Side-chain changes in a nanobody against a DUF4174 protein

The starting design is a nanobody of 117 residues, modelled with its three binding loops (CDR1 to CDR3) and part of its framework against a DUF4174 domain-containing protein from Microbulbifer agarilyticus. Every structure and outcome here comes from computation, and no affinity has been measured.

Target sequence, possibly a single domain of the protein: MRRLSIYLITLAFTALTTTATAADQLKQYQWKQRVLLIHANENVGAVRLMLDQNQQAINERDLVWFLVSPSGIQSNREQDITPSLKQQITNTLKESPGAAAVLIGKDGSIKGRYSDLNLDVAFGLIDTMPMRKKEMSDP

Starting design: EVQLVESGGGLVQPGRSLTLSCAASGSNFSSYSMGWYRQAPGKQRELVAAIASGGPWYADSVKGRFTISRDNAKNSIYLQMNSLRPEDTALYYCARDLEGASPIAYWGQGTQVTVSS

Backbone model:
Amino acid sequence: MRRLSIYLITLAFTALTTTATAADQLKQYQWKQRVLLIHANENVGAVRLMLDQNQQAINERDLVWFLVSPSGIQSNREQDITPSLKQQITNTLKESPGAAAVLIGKDGSIKGRYSDLNLDVAFGLIDTMPMRKKEMSDP
Amino acid sequence: EVQLVESGGGLVQPGRSLTLSCAASGSNFSSYSMGWYRQAPGKQRELVAAIASGGPWYADSVKGRFTISRDNAKNSIYLQMNSLRPEDTALYYCARDLEGASPIAYWGQGTQVTVSS
């Protein structure tokens, strides 16, 4: 940026760290991946095992998941969860009271809110979506 | 109930341009994804362009030639189609909620685009 390129000294920590506000937000997944937000307390281990056992089916559906528990957030993405992304995930879950899981489509909208996570139900829903049907018919 | 009405189709020569319009009824227009599908005779319906809050998406076959836009005040989306080719000939449908799971899709009746010399 104009200030950044000249500011050898000022490094882009100003209010104009140009991409910082958008760098790690849920919208980065729009048109690329479906998002599954999961809240678990005492059953976090069982939920994690279920996710691990379904890794191929999850990957085939371009699904990134975030598992929120008292100990933190786990995910199948390789990058660490930034504070900005954590805040968005927790806010989205808070806006869906009673839901243990929230499914967000590739278009960025919430497609399902579930009181209990059942991956077969979530996969079934995804497999009816127009974009998913195209993915399955010609990879 | 949601109704989608497409317009702007027609017969055009290759290389020419055409703009399709889709007017949507119903509440919360700005909160739904919208898009254009097309179906050529004997082919499956395919998504060619989409728009949501994060911006547009285009199929590779139309990228660089087609532009989708949205006017929330008019509850409408548009498809600007430039450099039209005979293979763009199809019935073009407007659709809402592109990752929707309803068996009853929110589709218009379609508008025909025919590209022929």

Numbering runs sequentially along each chain and follows no antibody scheme. In CDR3, Glu99 forms a salt bridge with target Arg34, while Asp97 pairs with target Lys111 but lies near the like-charged target Asp107. Ser33 of CDR1 hydrogen-bonds to that aspartate. In CDR2, Ala50, Ala52 and Trp57 gather around target Trp31, and framework residues Tyr37 and Leu47 rest on the target's Pro130 and Met131. Each step alters the parent sequence, meaning the best design so far, and is judged against it.

The first step is E99N. Besides pairing with target Arg34, Glu99 lies along the target loop from Gly105 to Asp107 and hydrogen-bonds to its backbone at Lys106. Owing to E99N, the predicted complex weakens greatly, and the parent sequence stays. No reliable pose emerges. Asparagine is shorter and neutral, so it probably cannot replace the charge pair.

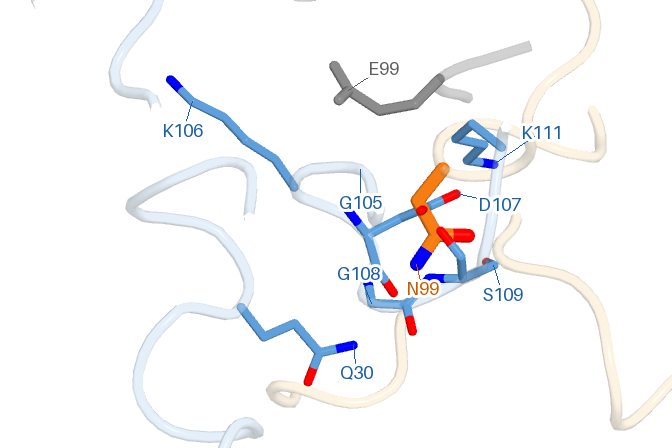
E99N beside target Lys106, Asp107 and Lys111, with the old side chain gray, the new one orange and target residues blue. Dashes in these pictures mark polar contacts in a single prediction; the text follows the consensus of the predictions, so the two can differ.

Next, P103G replaces a CDR3 proline that has no stable contact with the target. The sequence containing P103G is predicted to bind more tightly and becomes the parent sequence. Gly103 makes a backbone-to-backbone hydrogen bond with target Thr128, and binder Leu98 gains both a similar bond and packing with target Met131. Removing the rigid ring may let CDR3 settle closer.

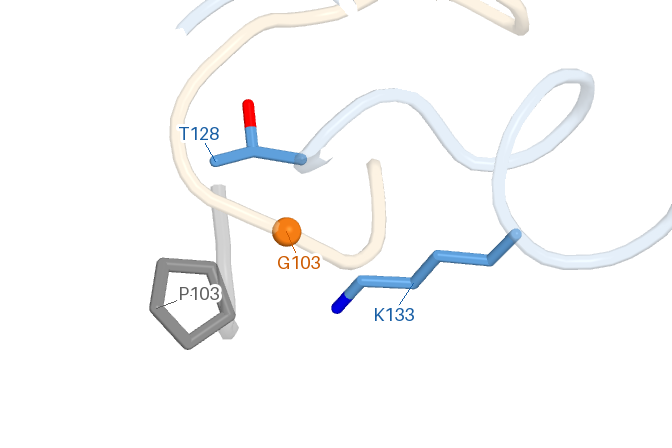
P103G with target Thr128 and Lys133.

W57S puts a small polar residue in place of the CDR2 tryptophan that leans on target Trp31. Predicted binding with W57S worsens sharply, so the change is dropped. The variant has no dependable placement. Lost packing may contribute in this sequence, although one substitution cannot show that the position requires a ring.

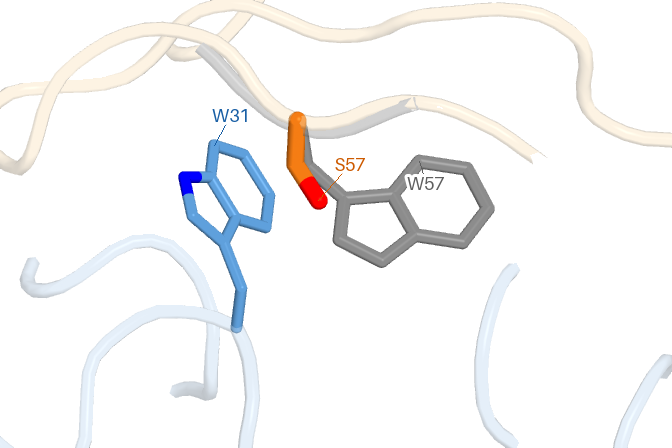
W57S beside target Trp31.

P56A and S102R come together. Pro56 in CDR2 grazes target Trp31, and the backbone of Ser102 in CDR3 hydrogen-bonds to target Thr128. Owing to this pair, the modelled complex weakens greatly, and neither change is kept. No clear pose remains. A looser CDR2 or a bulky positive residue in CDR3 could be responsible, but their effects cannot be separated.

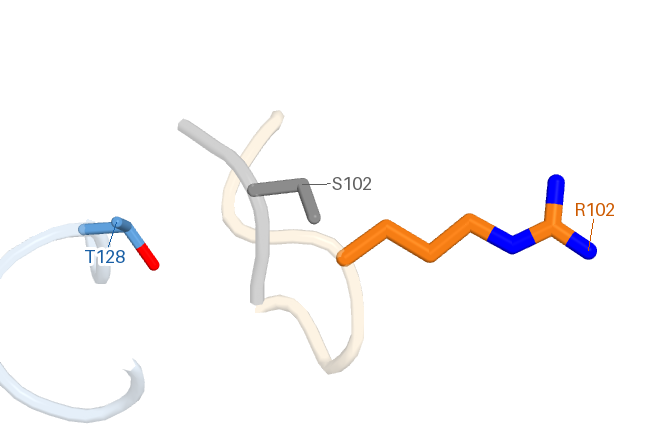
S102R beside target Thr128.

Another step combines S31G and G54Y. Ser31 in CDR1 brushes target Ser109, while Gly54 in CDR2 bonds through its backbone to target Gln30. The sequence containing both is expected to bind far more loosely and is set aside. Its placement is uncertain. Tyrosine might crowd the CDR2 turn, or glycine might loosen CDR1.

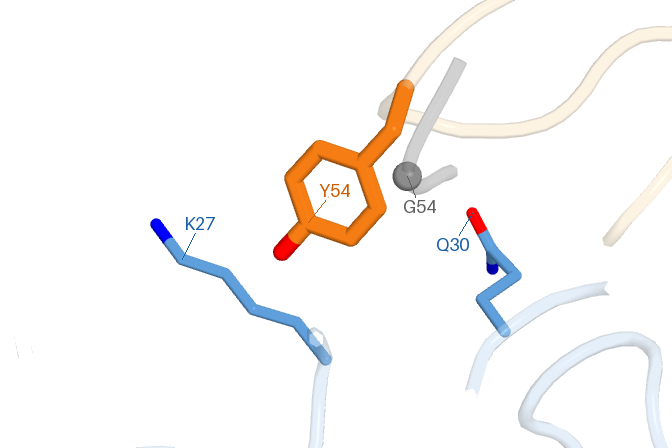
G54Y with target Lys27 and Gln30.

S31Y and E99M alter the same lightly engaged serine and the glutamate paired with target Arg34. Computed binding with these changes worsens greatly, leaving the parent sequence in place. There is no trustworthy pose. Methionine offers length without charge, which fits a need for the carboxylate, though the new tyrosine may also contribute.

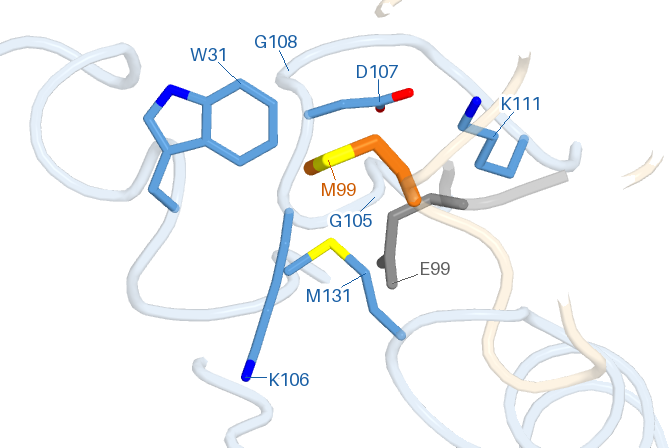
E99M among target Trp31, Lys106, Asp107, Lys111 and Met131.

W57G removes the side chain lying against target Trp31, while A105E lengthens a CDR3 residue resting on target Pro130. Owing to these changes, the predicted complex strengthens, and both join P103G in the parent sequence.

Glu105 keeps the proline contact and forms salt bridges with Lys133 and Lys134 on a target helix. Binder Tyr37 and Trp107 now also meet target Lys134, whereas Gly57 only skims target Trp31. The backbone bond from binder Gly54 moves from target Gln30 to Lys27. Target Asp107 loses its hydrogen bond with binder Ser33, but also its unfavorable closeness to binder Asp97. Matching an acid to the lysines is a plausible benefit, although neither change is tested alone. Trp57 is evidently dispensable in this combination, and the contacts do not explain why serine there fares so differently.

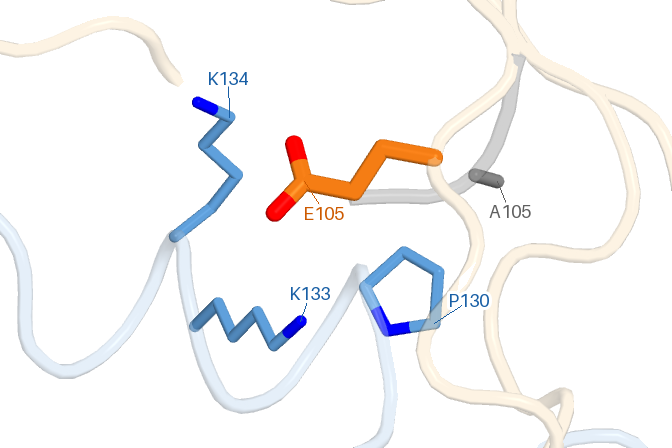
A105E with target Pro130, Lys133 and Lys134.

A50I and A52S change the two CDR2 alanines that sit against target Trp31. The sequence containing them is predicted to bind much more loosely and is discarded. It finds no convincing pose. Small nonpolar groups may suit this close approach to the ring, with isoleucine too large, serine too polar, or both.

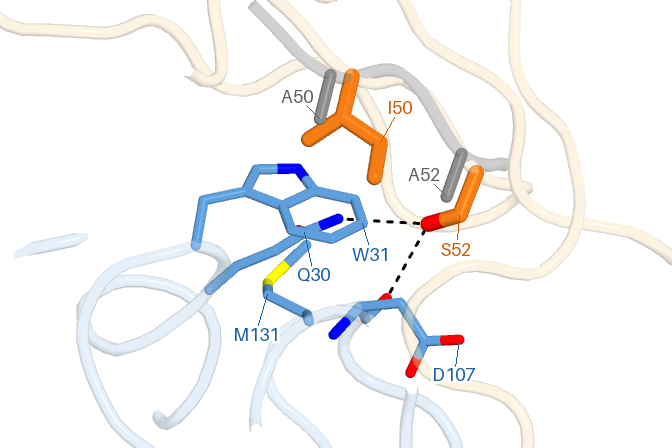
A50I and A52S with target Gln30, Trp31, Asp107 and Met131.

P56N replaces the proline at the fringe of target Trp31. Predicted binding with P56N holds about level, and the parent sequence keeps proline. Asn56 is just as peripheral, although binder Ser33 now presses against the tryptophan. The proline ring therefore seems unnecessary in this setting.

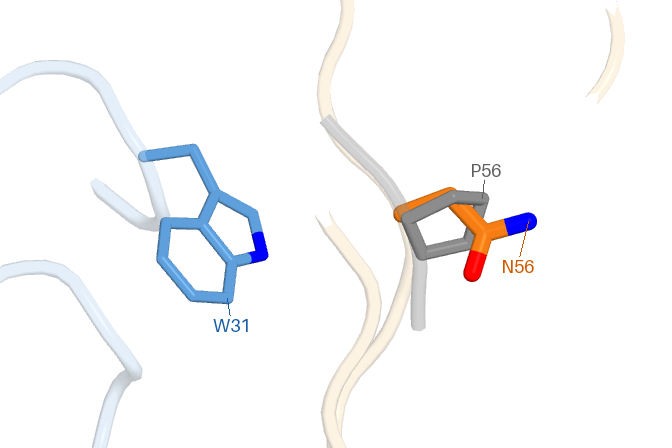
P56N beside target Trp31.

I51W and L98D follow. Ile51 in CDR2 hardly reaches target Trp31, whereas Leu98 holds target Met131 through both backbone and side chain. Owing to the pair, the computed complex weakens severely, and both are dropped. No pose can be trusted. A charge against methionine would probably be costly, but the bulky tryptophan could also disturb CDR2.

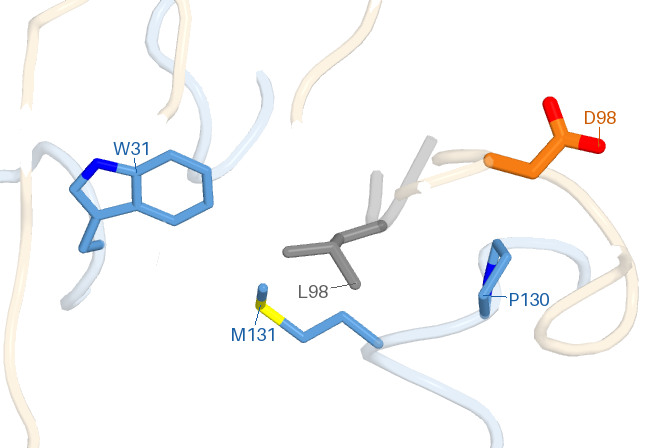
L98D with target Trp31, Pro130 and Met131.

L98G, on its own, strips away the side chain that covers target Met131. The sequence containing L98G is expected to bind far more loosely, so leucine stays. The model gives no firm placement. Glycine could in principle still make the backbone bond, which suggests that leucine's nonpolar packing, or its restraint on the loop, matters.

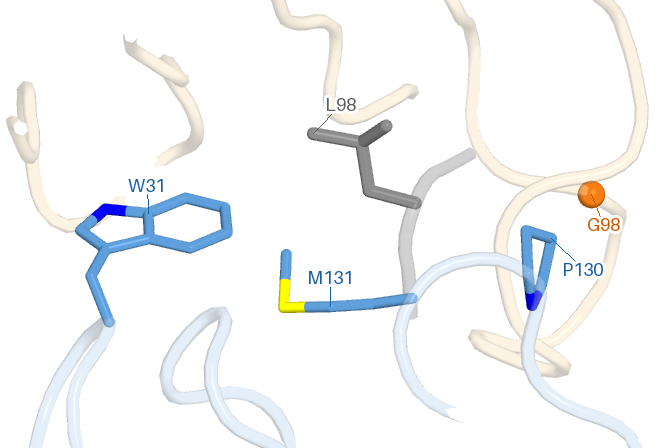
L98G with target Trp31, Pro130 and Met131.

E99L returns to the glutamate that pairs with target Arg34, and whose backbone now also bonds to target Lys111. Modelled binding with E99L worsens greatly, and the parent sequence stands. No reliable arrangement appears. Asparagine, methionine and leucine all lack a negative charge, so the likeliest reading is that this site favors a carboxylate, probably with glutamate's reach.

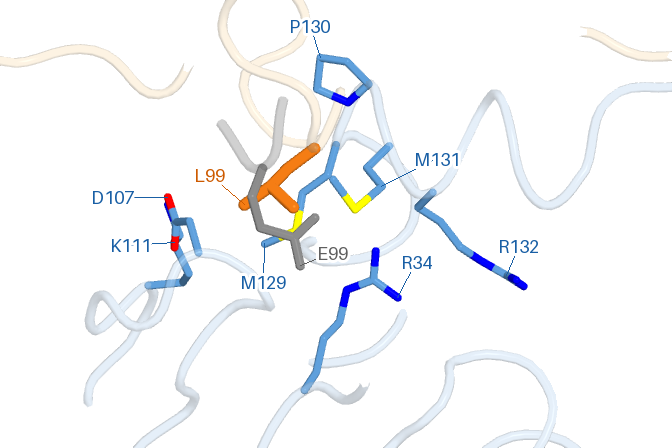
E99L among target Arg34, Asp107, Lys111, Met129 and Met131.

D97F places an aromatic ring at a CDR3 position that now only grazes target Pro130. Owing to D97F, the predicted complex weakens sharply, and aspartate is retained. The pose is unresolved, and so faint an original contact does not explain the loss. Asp97 may help shape the loop, or phenylalanine may not fit.

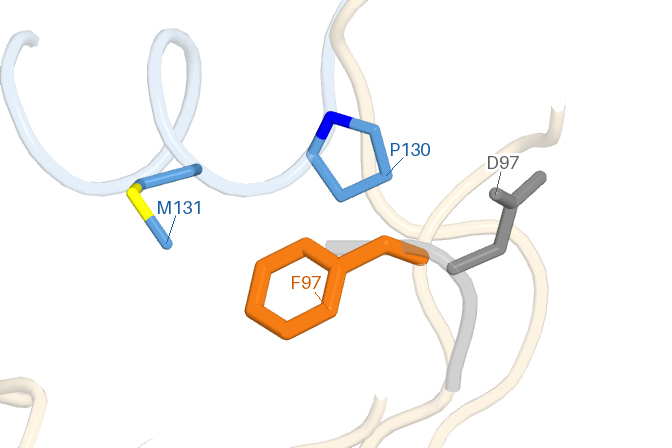
D97F with target Pro130 and Met131.

S33F enlarges a CDR1 serine that lightly touches target Trp31 and Asp107. The sequence containing S33F is computed to bind much more loosely and is not kept. It has no settled pose. The space beside these target residues may be too tight for a phenyl ring.

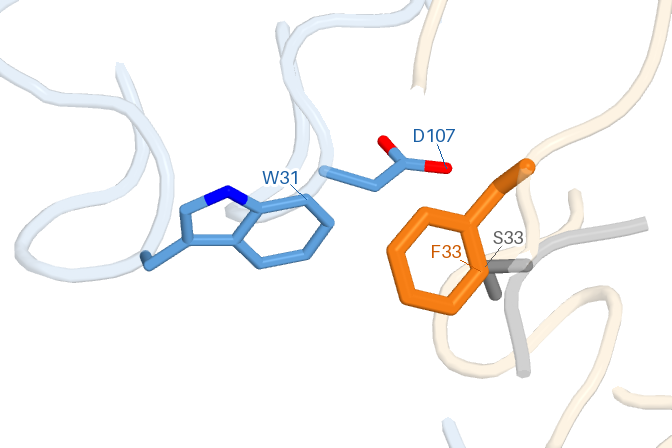
S33F with target Trp31 and Asp107.

G100S adds a small side chain where CDR3 skims target Lys111 and the stretch from Thr128 to Pro130. Predicted binding with G100S improves, and the change enters the parent sequence. Ser100 itself makes only light contact. Binder Ser33 gains packing with target Trp31, while binder Ala101 loses it with target Leu125. These contacts do not clearly explain the gain, though serine may steady the loop.

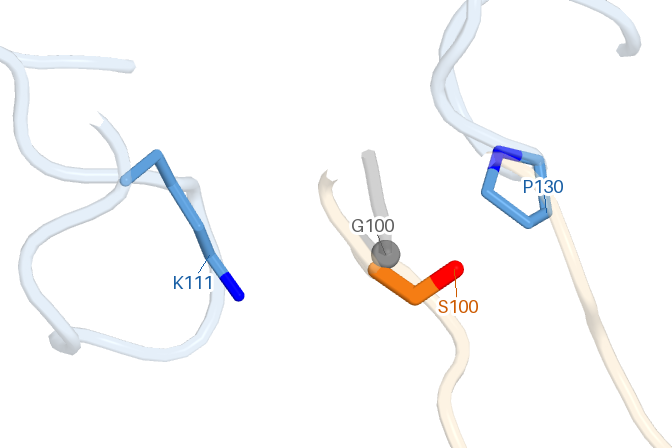
G100S with target Lys111 and Pro130.

G103V puts a branched side chain on a glycine that by now only brushes target Thr128, Pro130 and Lys133. Owing to G103V, the modelled complex weakens greatly, so glycine remains. Val103 has no lasting target contact. Binder Ala101 regains target Leu125 and binder Glu105 again pairs with target Lys133, but framework Arg45 approaches the like-charged target Lys134. Since glycine outperforms both proline and valine, backbone freedom or small size probably matters here.

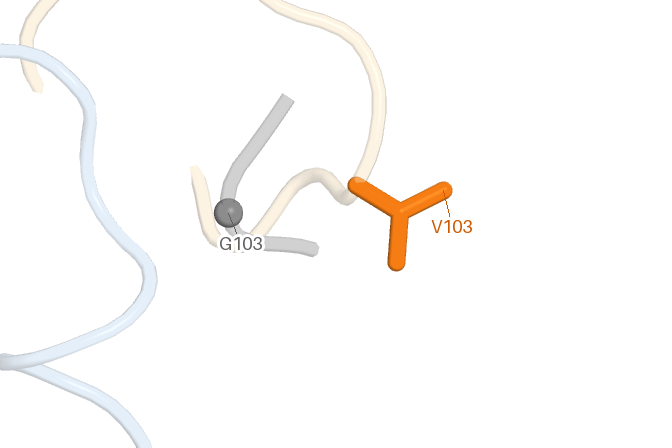
G103V, with no target residue near enough to be drawn.

G54A and E105A are made together. The Gly54 backbone bonds to target Lys27, and Glu105 touches target Pro130 while pairing with Lys134. The sequence containing both alanines is predicted to bind far more loosely and is set aside. Ala54 loses the hydrogen bond and only grazes target Gln30 and Asp107. Ala105 keeps the proline contact without the salt bridge, and binder Arg45 again nears target Lys134. Either lost interaction could account for the decline.

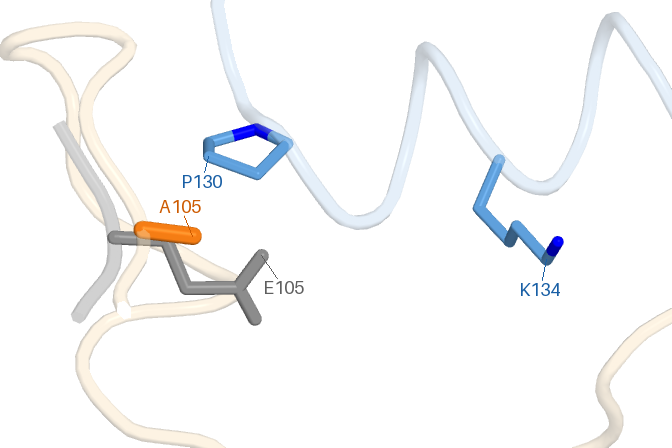
E105A with target Pro130 and Lys134.

A101Y enlarges a CDR3 alanine whose backbone bonds to target Thr128. Computed binding with A101Y worsens greatly, and alanine stays. Tyr101 keeps that bond and lies against target Lys111 and Leu125. Binder Leu98 reaches target Trp31 and binder Glu105 pairs with target Lys133, but Glu99 loses its packing with target Lys111. The ring may intrude on the glutamate's site, a reminder that added contacts need not mean a better fit.

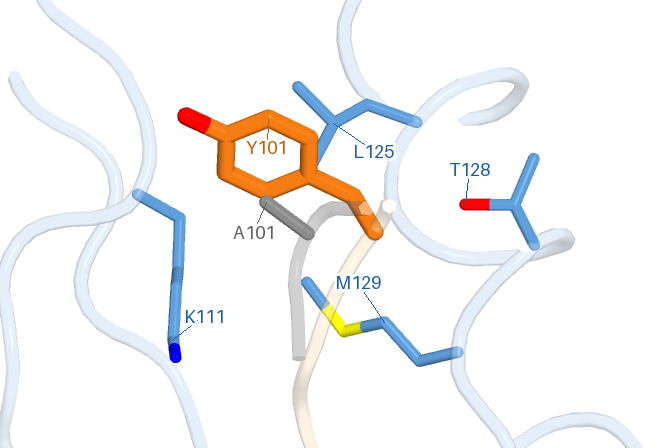
A101Y with target Lys111, Leu125, Thr128 and Met129.

The best design overall carries W57G, G100S, P103G and A105E. It ranks far above the start in predicted binding, and its interface is modelled with confidence.

Final design: EVQLVESGGGLVQPGRSLTLSCAASGSNFSSYSMGWYRQAPGKQRELVAAIASGGPGYADSVKGRFTISRDNAKNSIYLQMNSLRPEDTALYYCARDLESASGIEYWGQGTQVTVSS

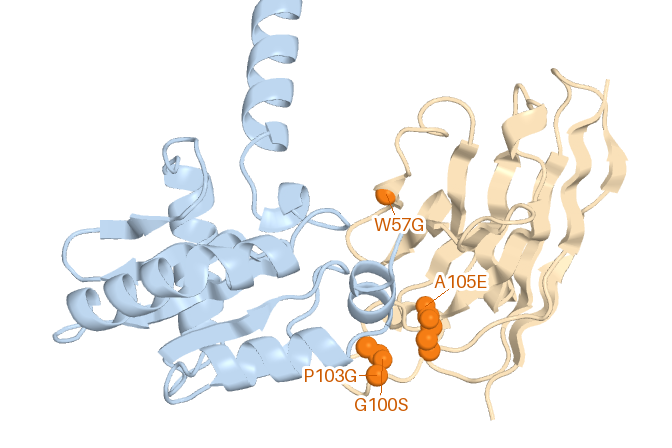
The whole final complex, with the target pale blue, the binder pale orange and side chains that differ from the start as orange spheres.

The predictions favor a binder anchored through CDR3. They call for glutamate at position 99, pairing with target Arg34 and bonding to the backbone of target Lys106, and for nonpolar leucine at 98 against target Met131. Glutamate at 105 appears to suit target Lys134, which binder Tyr37 and Trp107 also contact, though that evidence comes from paired changes. Around target Trp31, the favored binder residues are small: Ser33, Ala50 and Ala52, with Gly55 bonding to it through the backbone and Gly54 reaching target Lys27.

Binder positions with little direct contact matter too, with glycine preferred at 103, serine at 100 and aspartate at 97. The predictions argue against neutral replacements for Glu99, removing the Leu98 side chain, proline or valine at 103, and aromatic bulk at 33, 97 or 101.